A glutamate on a short helical turn stood out in this site, offering its charge beside a stretch of strands and loops rich in tyrosine, leucine and valine. The target was a lipocalin-like domain-containing protein from Puia, possibly just one domain of it.

Target sequence: MLVICIAISCSKNNGNGNNNNNADSALIKTNLIVLSAWKYDTSGLDTNNSFTITQGGDTTVVPPCERDDSWTFASNNTGTVNTGTKHCTVGEAQTSSFTWSLSTDTKTLKASFNPVLQSGVTILKLDSTHFWVYRDSTYLGVNYRYIVELKH

The starting design was a 66-residue minibinder, two helices joined by a loop: NKEEEREKKIKKAKELIKELDEEEKFLEERRKKRPGDPRSIDSYLIQAIRFEKLALRHIIKELKAQ

Structure prediction before any mutation:
Amino acid sequence: MLVICIAISCSKNNGNGNNNNNADSALIKTNLIVLSAWKYDTSGLDTNNSFTITQGGDTTVVPPCERDDSWTFASNNTGTVNTGTKHCTVGEAQTSSFTWSLSTDTKTLKASFNPVLQSGVTILKLDSTHFWVYRDSTYLGVNYRYIVELKH
Amino acid sequence: NKEEEREKKIKKAKELIKELDEEEKFLEERRKKRPGDPRSIDSYLIQAIRFEKLALRHIIKELKAQ
Repeated sequence: MLVICIAISCSKNNGNGNNNNNADSALIKTNLIVLSAWKYDTSGLDTNNSFTITQGGDTTVVPPCERDDSWTFASNNTGTVNTGTKHCTVGEAQTSSFTWSLSTDTKTLKASFNPVLQSGVTILKLDSTHFWVYRDSTYLGVNYRYIVELKH
Repeated sequence: NKEEEREKKIKKAKELIKELDEEEKFLEERRKKRPGDPRSIDSYLIQAIRFEKLALRHIIKELKAQ
């Protein structure tokens, strides 16, 4: 059975707080997130703390049947996953619902559809065309970061 | 002994990769039997396992370079 925790969740996000006007930041980020559907672009590891993908995980991690998924976020903290035209299994549903939230400091995103997102990821870049997130981890004394980049 | 500790870490990472390989195979077979929920939870669990293996391979590489 699934005995191993998702090892990425064994590391904490950074503790650097930001006491800016969180209500304004939350409104701005929410408006950007809900603007339109997001799709997978690319993902991988940052192995040298550059905040860029230095070792890709595309074909080995996200198979073709999952790459045309789209995520529509709604301002009431719900959302819909649409599996697109490619299906990983016969009879899988075309859509499903999820919930999501921003942390109080608006730097952490949680979403219910993915085990990694349930534990939280940090927003790396969010604008009208980019939705990039990351998580820092340390295991066996080695630091690494994984990055997921979404697009429209 | 730094060398001994490094070798223990490498062995642990390799053992975890083996365990993750087996869990991935189990989830792939279970996913075939449970086509129900949209984008089954098993698909996202498999993605997470694959990311962890990618990270563990990098960790082994870094430990060997020390």

Every structure and binding effect here was predicted by computation, and none should be taken as an experimental finding.

The binder's second helix made most of the starting contacts, running from the target's Glu66 and Asp69 at one end to its Tyr139, Val142 and Tyr144 at the other. Each step mutated the best design so far and was compared with it.

## Step 1: The loop proline

For binding to the target, P38Y was predicted to be neutral. Pro38, in the binder's loop, had rested on the target's Ala93, Thr95 and Ser96, whereas the tyrosine lay against Glu92. One small contact patch apparently substituted for another, and the starting design stayed.

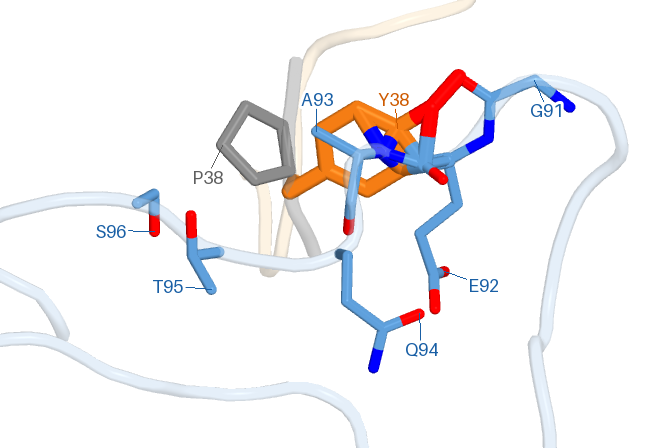
P38Y near the target's Glu92, Ala93, Thr95 and Ser96, with the old side chain gray, the new one orange and target residues blue. Here and below, any dashes link polar atoms that lie close in one sampled model; some don't hold up in repeat predictions, and the text doesn't count them.

## Step 2: The loop and second helix

Relative to the starting design, P38M+R39H+A48G hardly altered the predicted association. The binder's Arg39 had formed salt bridges with the target's Asp69 and Glu92; the shorter histidine instead hydrogen-bonded to Thr89 and leaned on Gly91 and Glu92. Neither Met38 nor Gly48 held a steady contact. Those salt bridges thus seemed replaceable here, but the set was not kept.

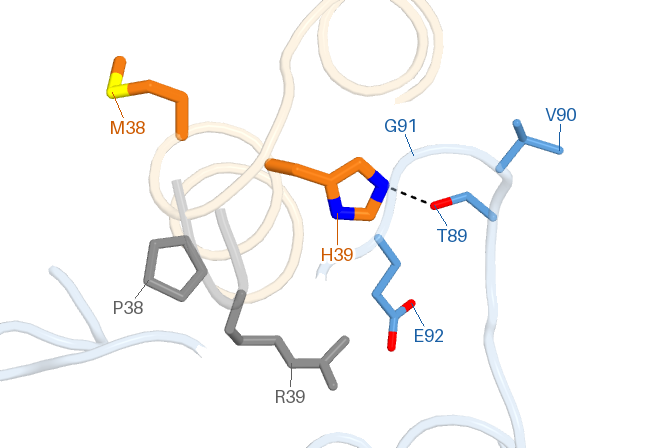
R39H and P38M by target residues Thr89 to Glu92, with the old binder laid onto the new pose.

## Step 3: Three charges

Bearing E23R+P38E+A55D, the binder was predicted to bind far less strongly, and could not be placed with confidence. Its Ala55 had sat against the target's Tyr144, where burying a carboxylate would be costly. That is my suspect, although the charge reversal near the target's Met1 and Leu2, or the new loop glutamate, could also have contributed.

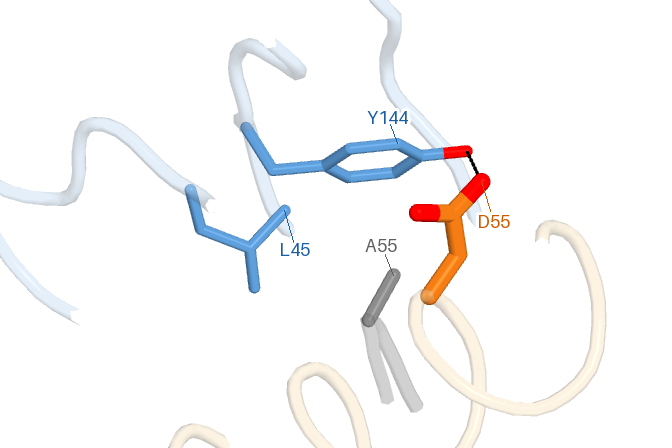
A55D with the target's Leu45 and Tyr144.

## Step 4: The middle of the second helix

When it came to F51L, predicted binding stayed about where it was. The binder's phenylalanine had covered the target's Ser43, Gly44, Val61 and Tyr146, and leucine retained only Tyr146. A smaller hydrophobic group seemed sufficient, though the starting design remained the best so far.

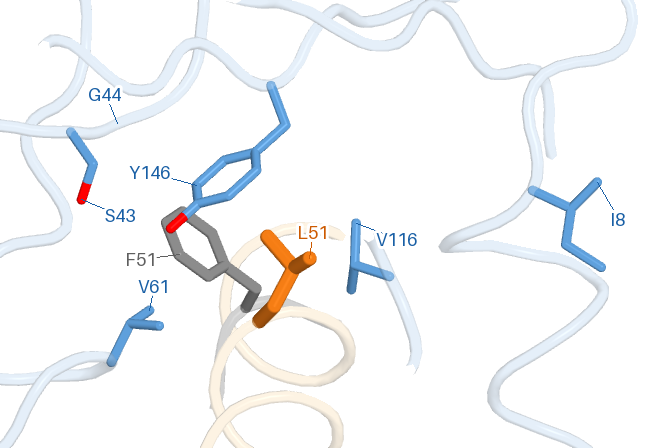
F51L among the target's Ser43, Gly44, Val61 and Tyr146.

## Step 5: Positions 37, 51 and 58

With D37E+F51L+H58Y, the binder appeared in the model to bind more tightly, and this became the best design so far. Its His58 had touched only the target's Thr47, but tyrosine also reached Leu45, Val142 and Tyr144. Elsewhere, the binder's Tyr44 gained a hydrogen bond to the target's Asp69 and a contact with Trp71.

Glu37, like the aspartate before it, merely grazed the target, and F51L alone had been neutral. The larger ring at 58 is therefore the likeliest contributor, although H58Y was never tested alone.

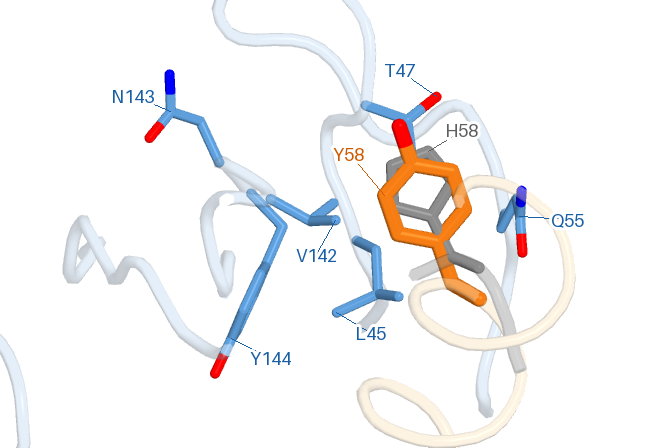
H58Y with the target's Leu45, Thr47, Val142 and Tyr144.

## Step 6: Two arginines and an alanine

In the prediction, A13I+R31H+R50K was strongly detrimental to binding. Arg31, on the binder's first helix, had formed a salt bridge with the target's Glu66 and touched Thr89; histidine did neither. Lys50 kept the target's Val61 but lost Thr60, while Ile13 settled against Leu140. The binder's Tyr44 also let go of Asp69 and Trp71. Losing these polar links may explain the drop, but no single mutation can be blamed.

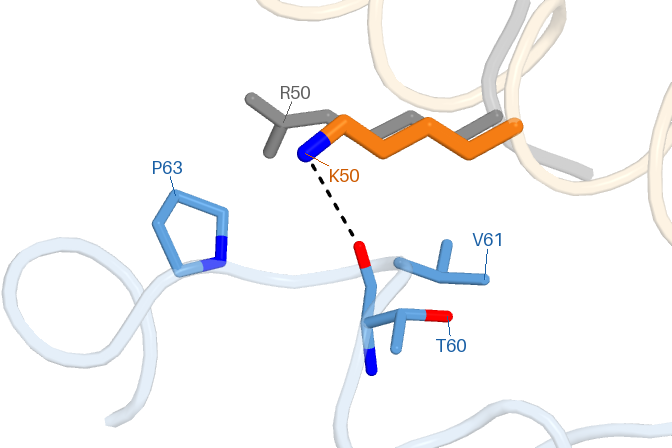
R50K beside the target's Thr60, Val61 and Pro63.

## Step 7: Positions 13, 16 and 52

Relative to the best design so far, A13V+L16W+E52M greatly weakened the modelled association. The binder's Glu52 had lain on the target's Ile4 and Ala7 and hydrogen-bonded to the Ala7 backbone. Methionine, unable to match that bond, touched Ile8 instead. Trp16 kept the target's Tyr139 but lost Val3, and Val13 made only glancing contact. Either the missing bond or the tryptophan's bulk could have been responsible.

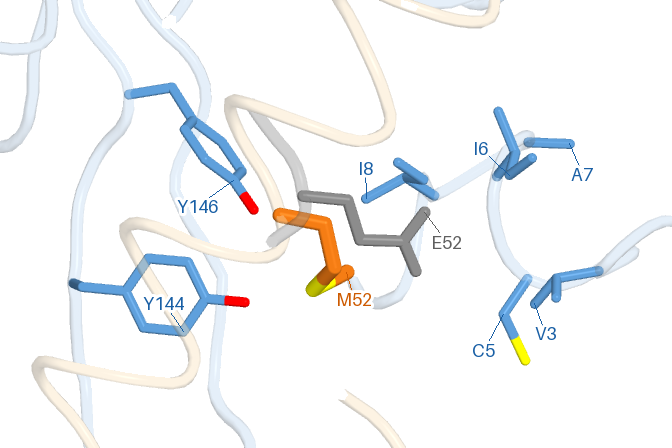
E52M near the target's Val3, Ala7 and Ile8.

## Step 8: An amide on the first helix

Bearing E23Q, the binder bound with essentially unchanged predicted strength. Its Glu23 had no steady partner by this stage, and glutamine picked up the target's Val3. That peripheral contact seemed worth little, and the mutation was not retained.

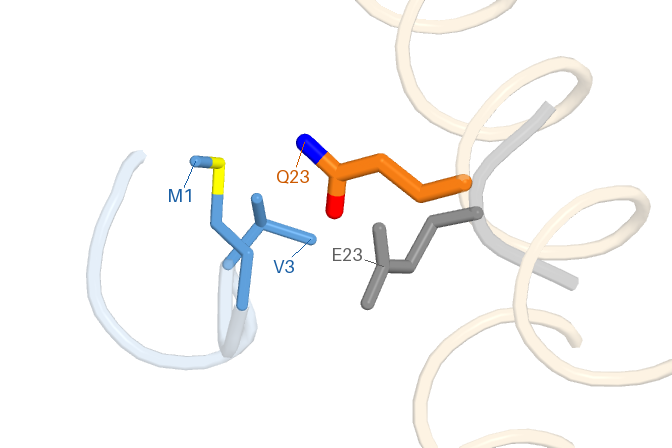
E23Q with the target's Met1 and Val3.

## Step 9: Positions 16, 23 and 51

As for L16R+E23V+L51W, computed binding stayed much the same. The binder's Trp51 extended beyond the target's Tyr146 to Val61 and Val148 and added a backbone hydrogen bond with Tyr146. Arg16 gave up the target's Val3 and Tyr139, and Val23 found no partner. Gains and losses may have cancelled, or neither position was very demanding. The set was left behind.

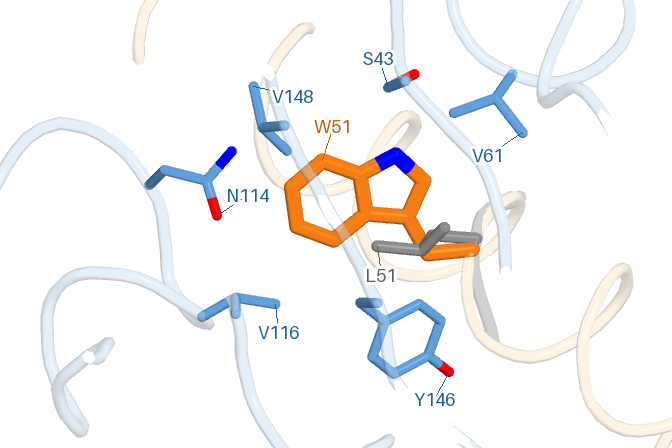
L51W among the target's Val61, Tyr146 and Val148.

## Step 10: One methylene at 59

With I59V, the binder was predicted to bind more tightly, and the mutation was carried forward. Valine touched the same target residues as isoleucine: Tyr139, Leu140, Val142 and Tyr144. Farther away, the binder's Arg39 gained a hydrogen bond to the target's Thr83 backbone, and Leu51 reached Gly44. Perhaps the smaller side chain let the helix seat better, but the local contacts do not explain the gain.

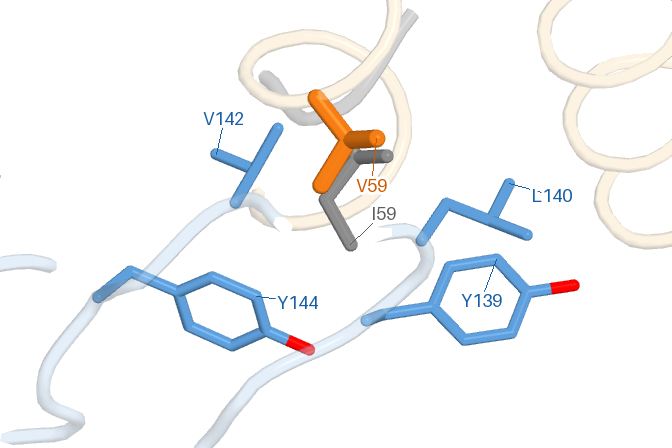
I59V with the target's Tyr139, Leu140, Val142 and Tyr144.

## Step 11: Three polar positions

For binding, E7Q+K32R+K61E was computed to be neutral. None of these binder positions held a steady target contact before or after, which probably explains the tolerance. Valine 59's design went on without them.

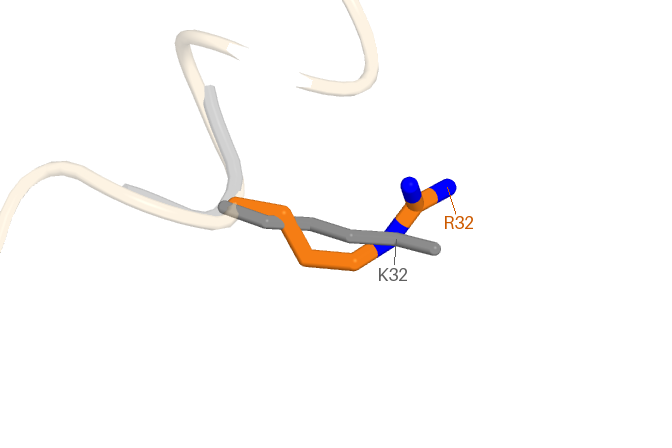
K32R, with no target residue close enough to be drawn.

## Step 12: Positions 12, 19 and 63

Compared with the best design so far, K12Q+E19D+L63N sharply weakened the predicted association. Leu63, near the end of the binder's second helix, had packed against the target's Val142, which the polar asparagine only brushed. Position 12 was marginal to the interface in both forms and 19 made no steady contact, so suspicion fell on the lost leucine.

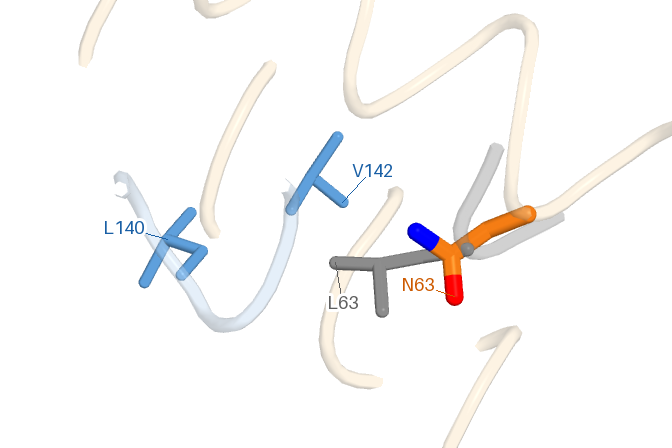
L63N near the target's Leu140 and Val142.

## Step 13: A charge reversal at 62

Carrying E62K, the binder was expected to bind about as strongly as before, and the mutation was not kept. Glutamate and lysine both lay against the target's Val142, suggesting that the contact used the aliphatic stem of the side chain, whatever the charge at its tip.

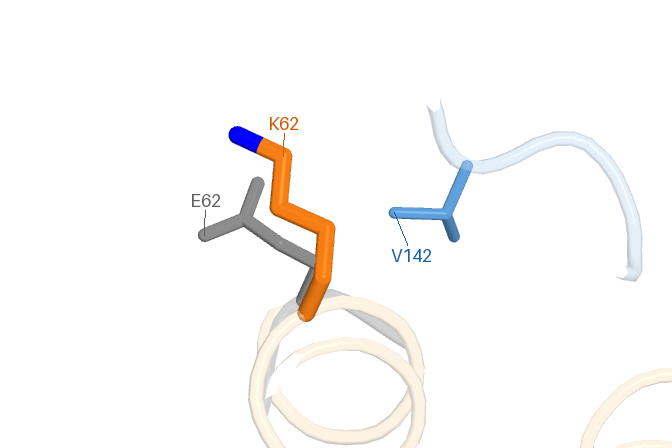
E62K beside the target's Val142.

## Step 14: Alanine at 63

When it came to L63A, predicted binding got much worse. Alanine lost the leucine's contact with the target's Val142, and the binder's distant Tyr44 released Asp69 and Trp71. This single mutation strengthened the suspicion from step 12: position 63 seems to need a nonpolar side chain long enough to reach Val142.

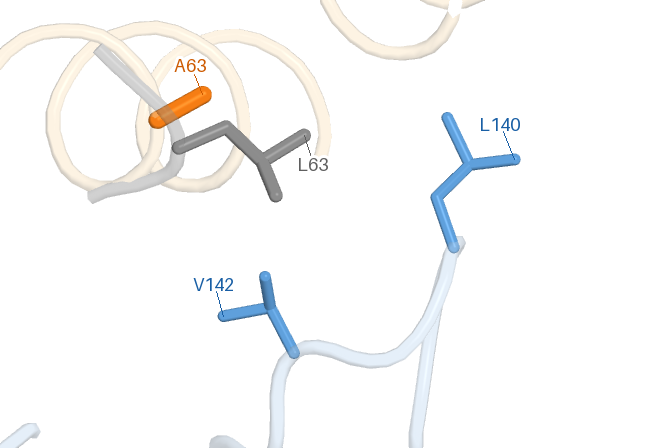
L63A near the target's Leu140 and Val142.

## Step 15: Lysine at 58

With Y58K, the modelled binder appeared to bind far less tightly. Its Tyr58 had hydrogen-bonded to the target's Thr47 backbone and packed against Thr47, Val142 and Tyr144; lysine kept only the Thr47 packing. The pose shifted, and the binder's Arg31 lost its salt bridge to Glu66. Since the original histidine had also touched only Thr47, a flexible, charged chain may be a poor fit here beyond the contacts it loses.

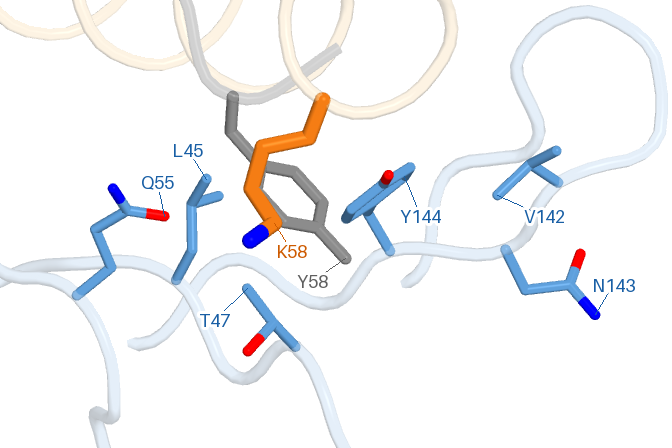
Y58K with the target's Leu45, Thr47, Val142 and Tyr144.

## Step 16: Arginine at 45

For predicted binding, L45R was neutral and was not adopted. The binder's Leu45 had rested on the target's Pro115, and arginine did likewise, presumably through its methylenes.

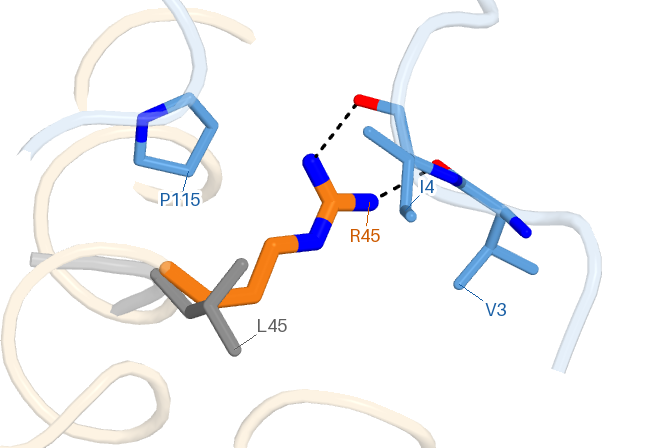
L45R near the target's Val3, Ile4 and Pro115.

## Step 17: Phenylalanine at 45

Relative to the best design so far, L45F left the computed association about the same and was also set aside. The ring again met the target's Pro115. With three such different side chains tolerated, this binder position seemed to need little beyond some nonpolar surface.

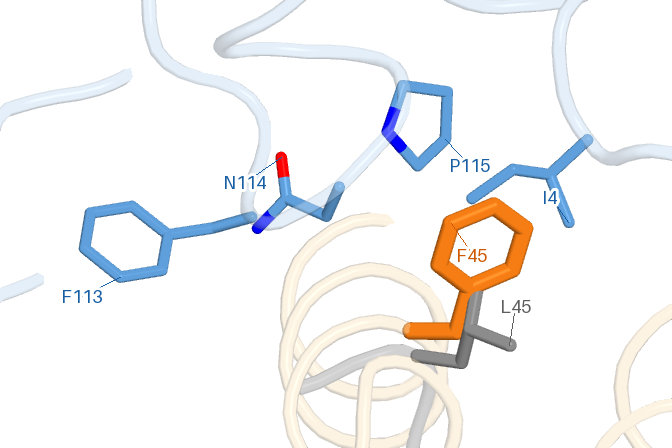
L45F near the target's Ile4, Phe113, Asn114 and Pro115.

## What this target wants

The best design overall came from step 10 and carried D37E+F51L+H58Y+I59V. It was predicted to bind far better than the start, with a confidently modelled interface.

Final sequence: NKEEEREKKIKKAKELIKELDEEEKFLEERRKKRPGEPRSIDSYLIQAIRLEKLALRYVIKELKAQ

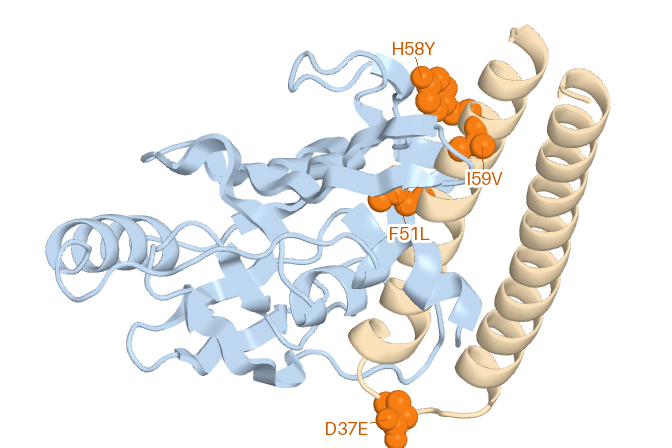
The final complex, with the target pale blue, the binder pale orange and side chains that differ from the start as orange spheres.

The predictions favored close nonpolar packing from the end of the binder's second helix onto the target's Tyr139, Leu140, Val142 and Tyr144. That meant tyrosine at binder position 58, valine over isoleucine at 59 and leucine at 63. Position 51 accepted leucine or an aromatic ring against the target's Tyr146.

At the other end, the favored design met the target's acidic Glu66, Asp69 and Glu92 with the binder's Arg31, Arg39, Ser43, Tyr44 and Gln47, although Arg39 proved replaceable in one combination. Binder positions 23, 45 and 62 were permissive.

The clearest things to avoid were lysine at 58 and alanine at 63. On the weaker evidence of combined mutations, the predictions also argued against asparagine at 63, aspartate in place of the small Ala55, and giving up the polar bonds of Arg31 or Glu52.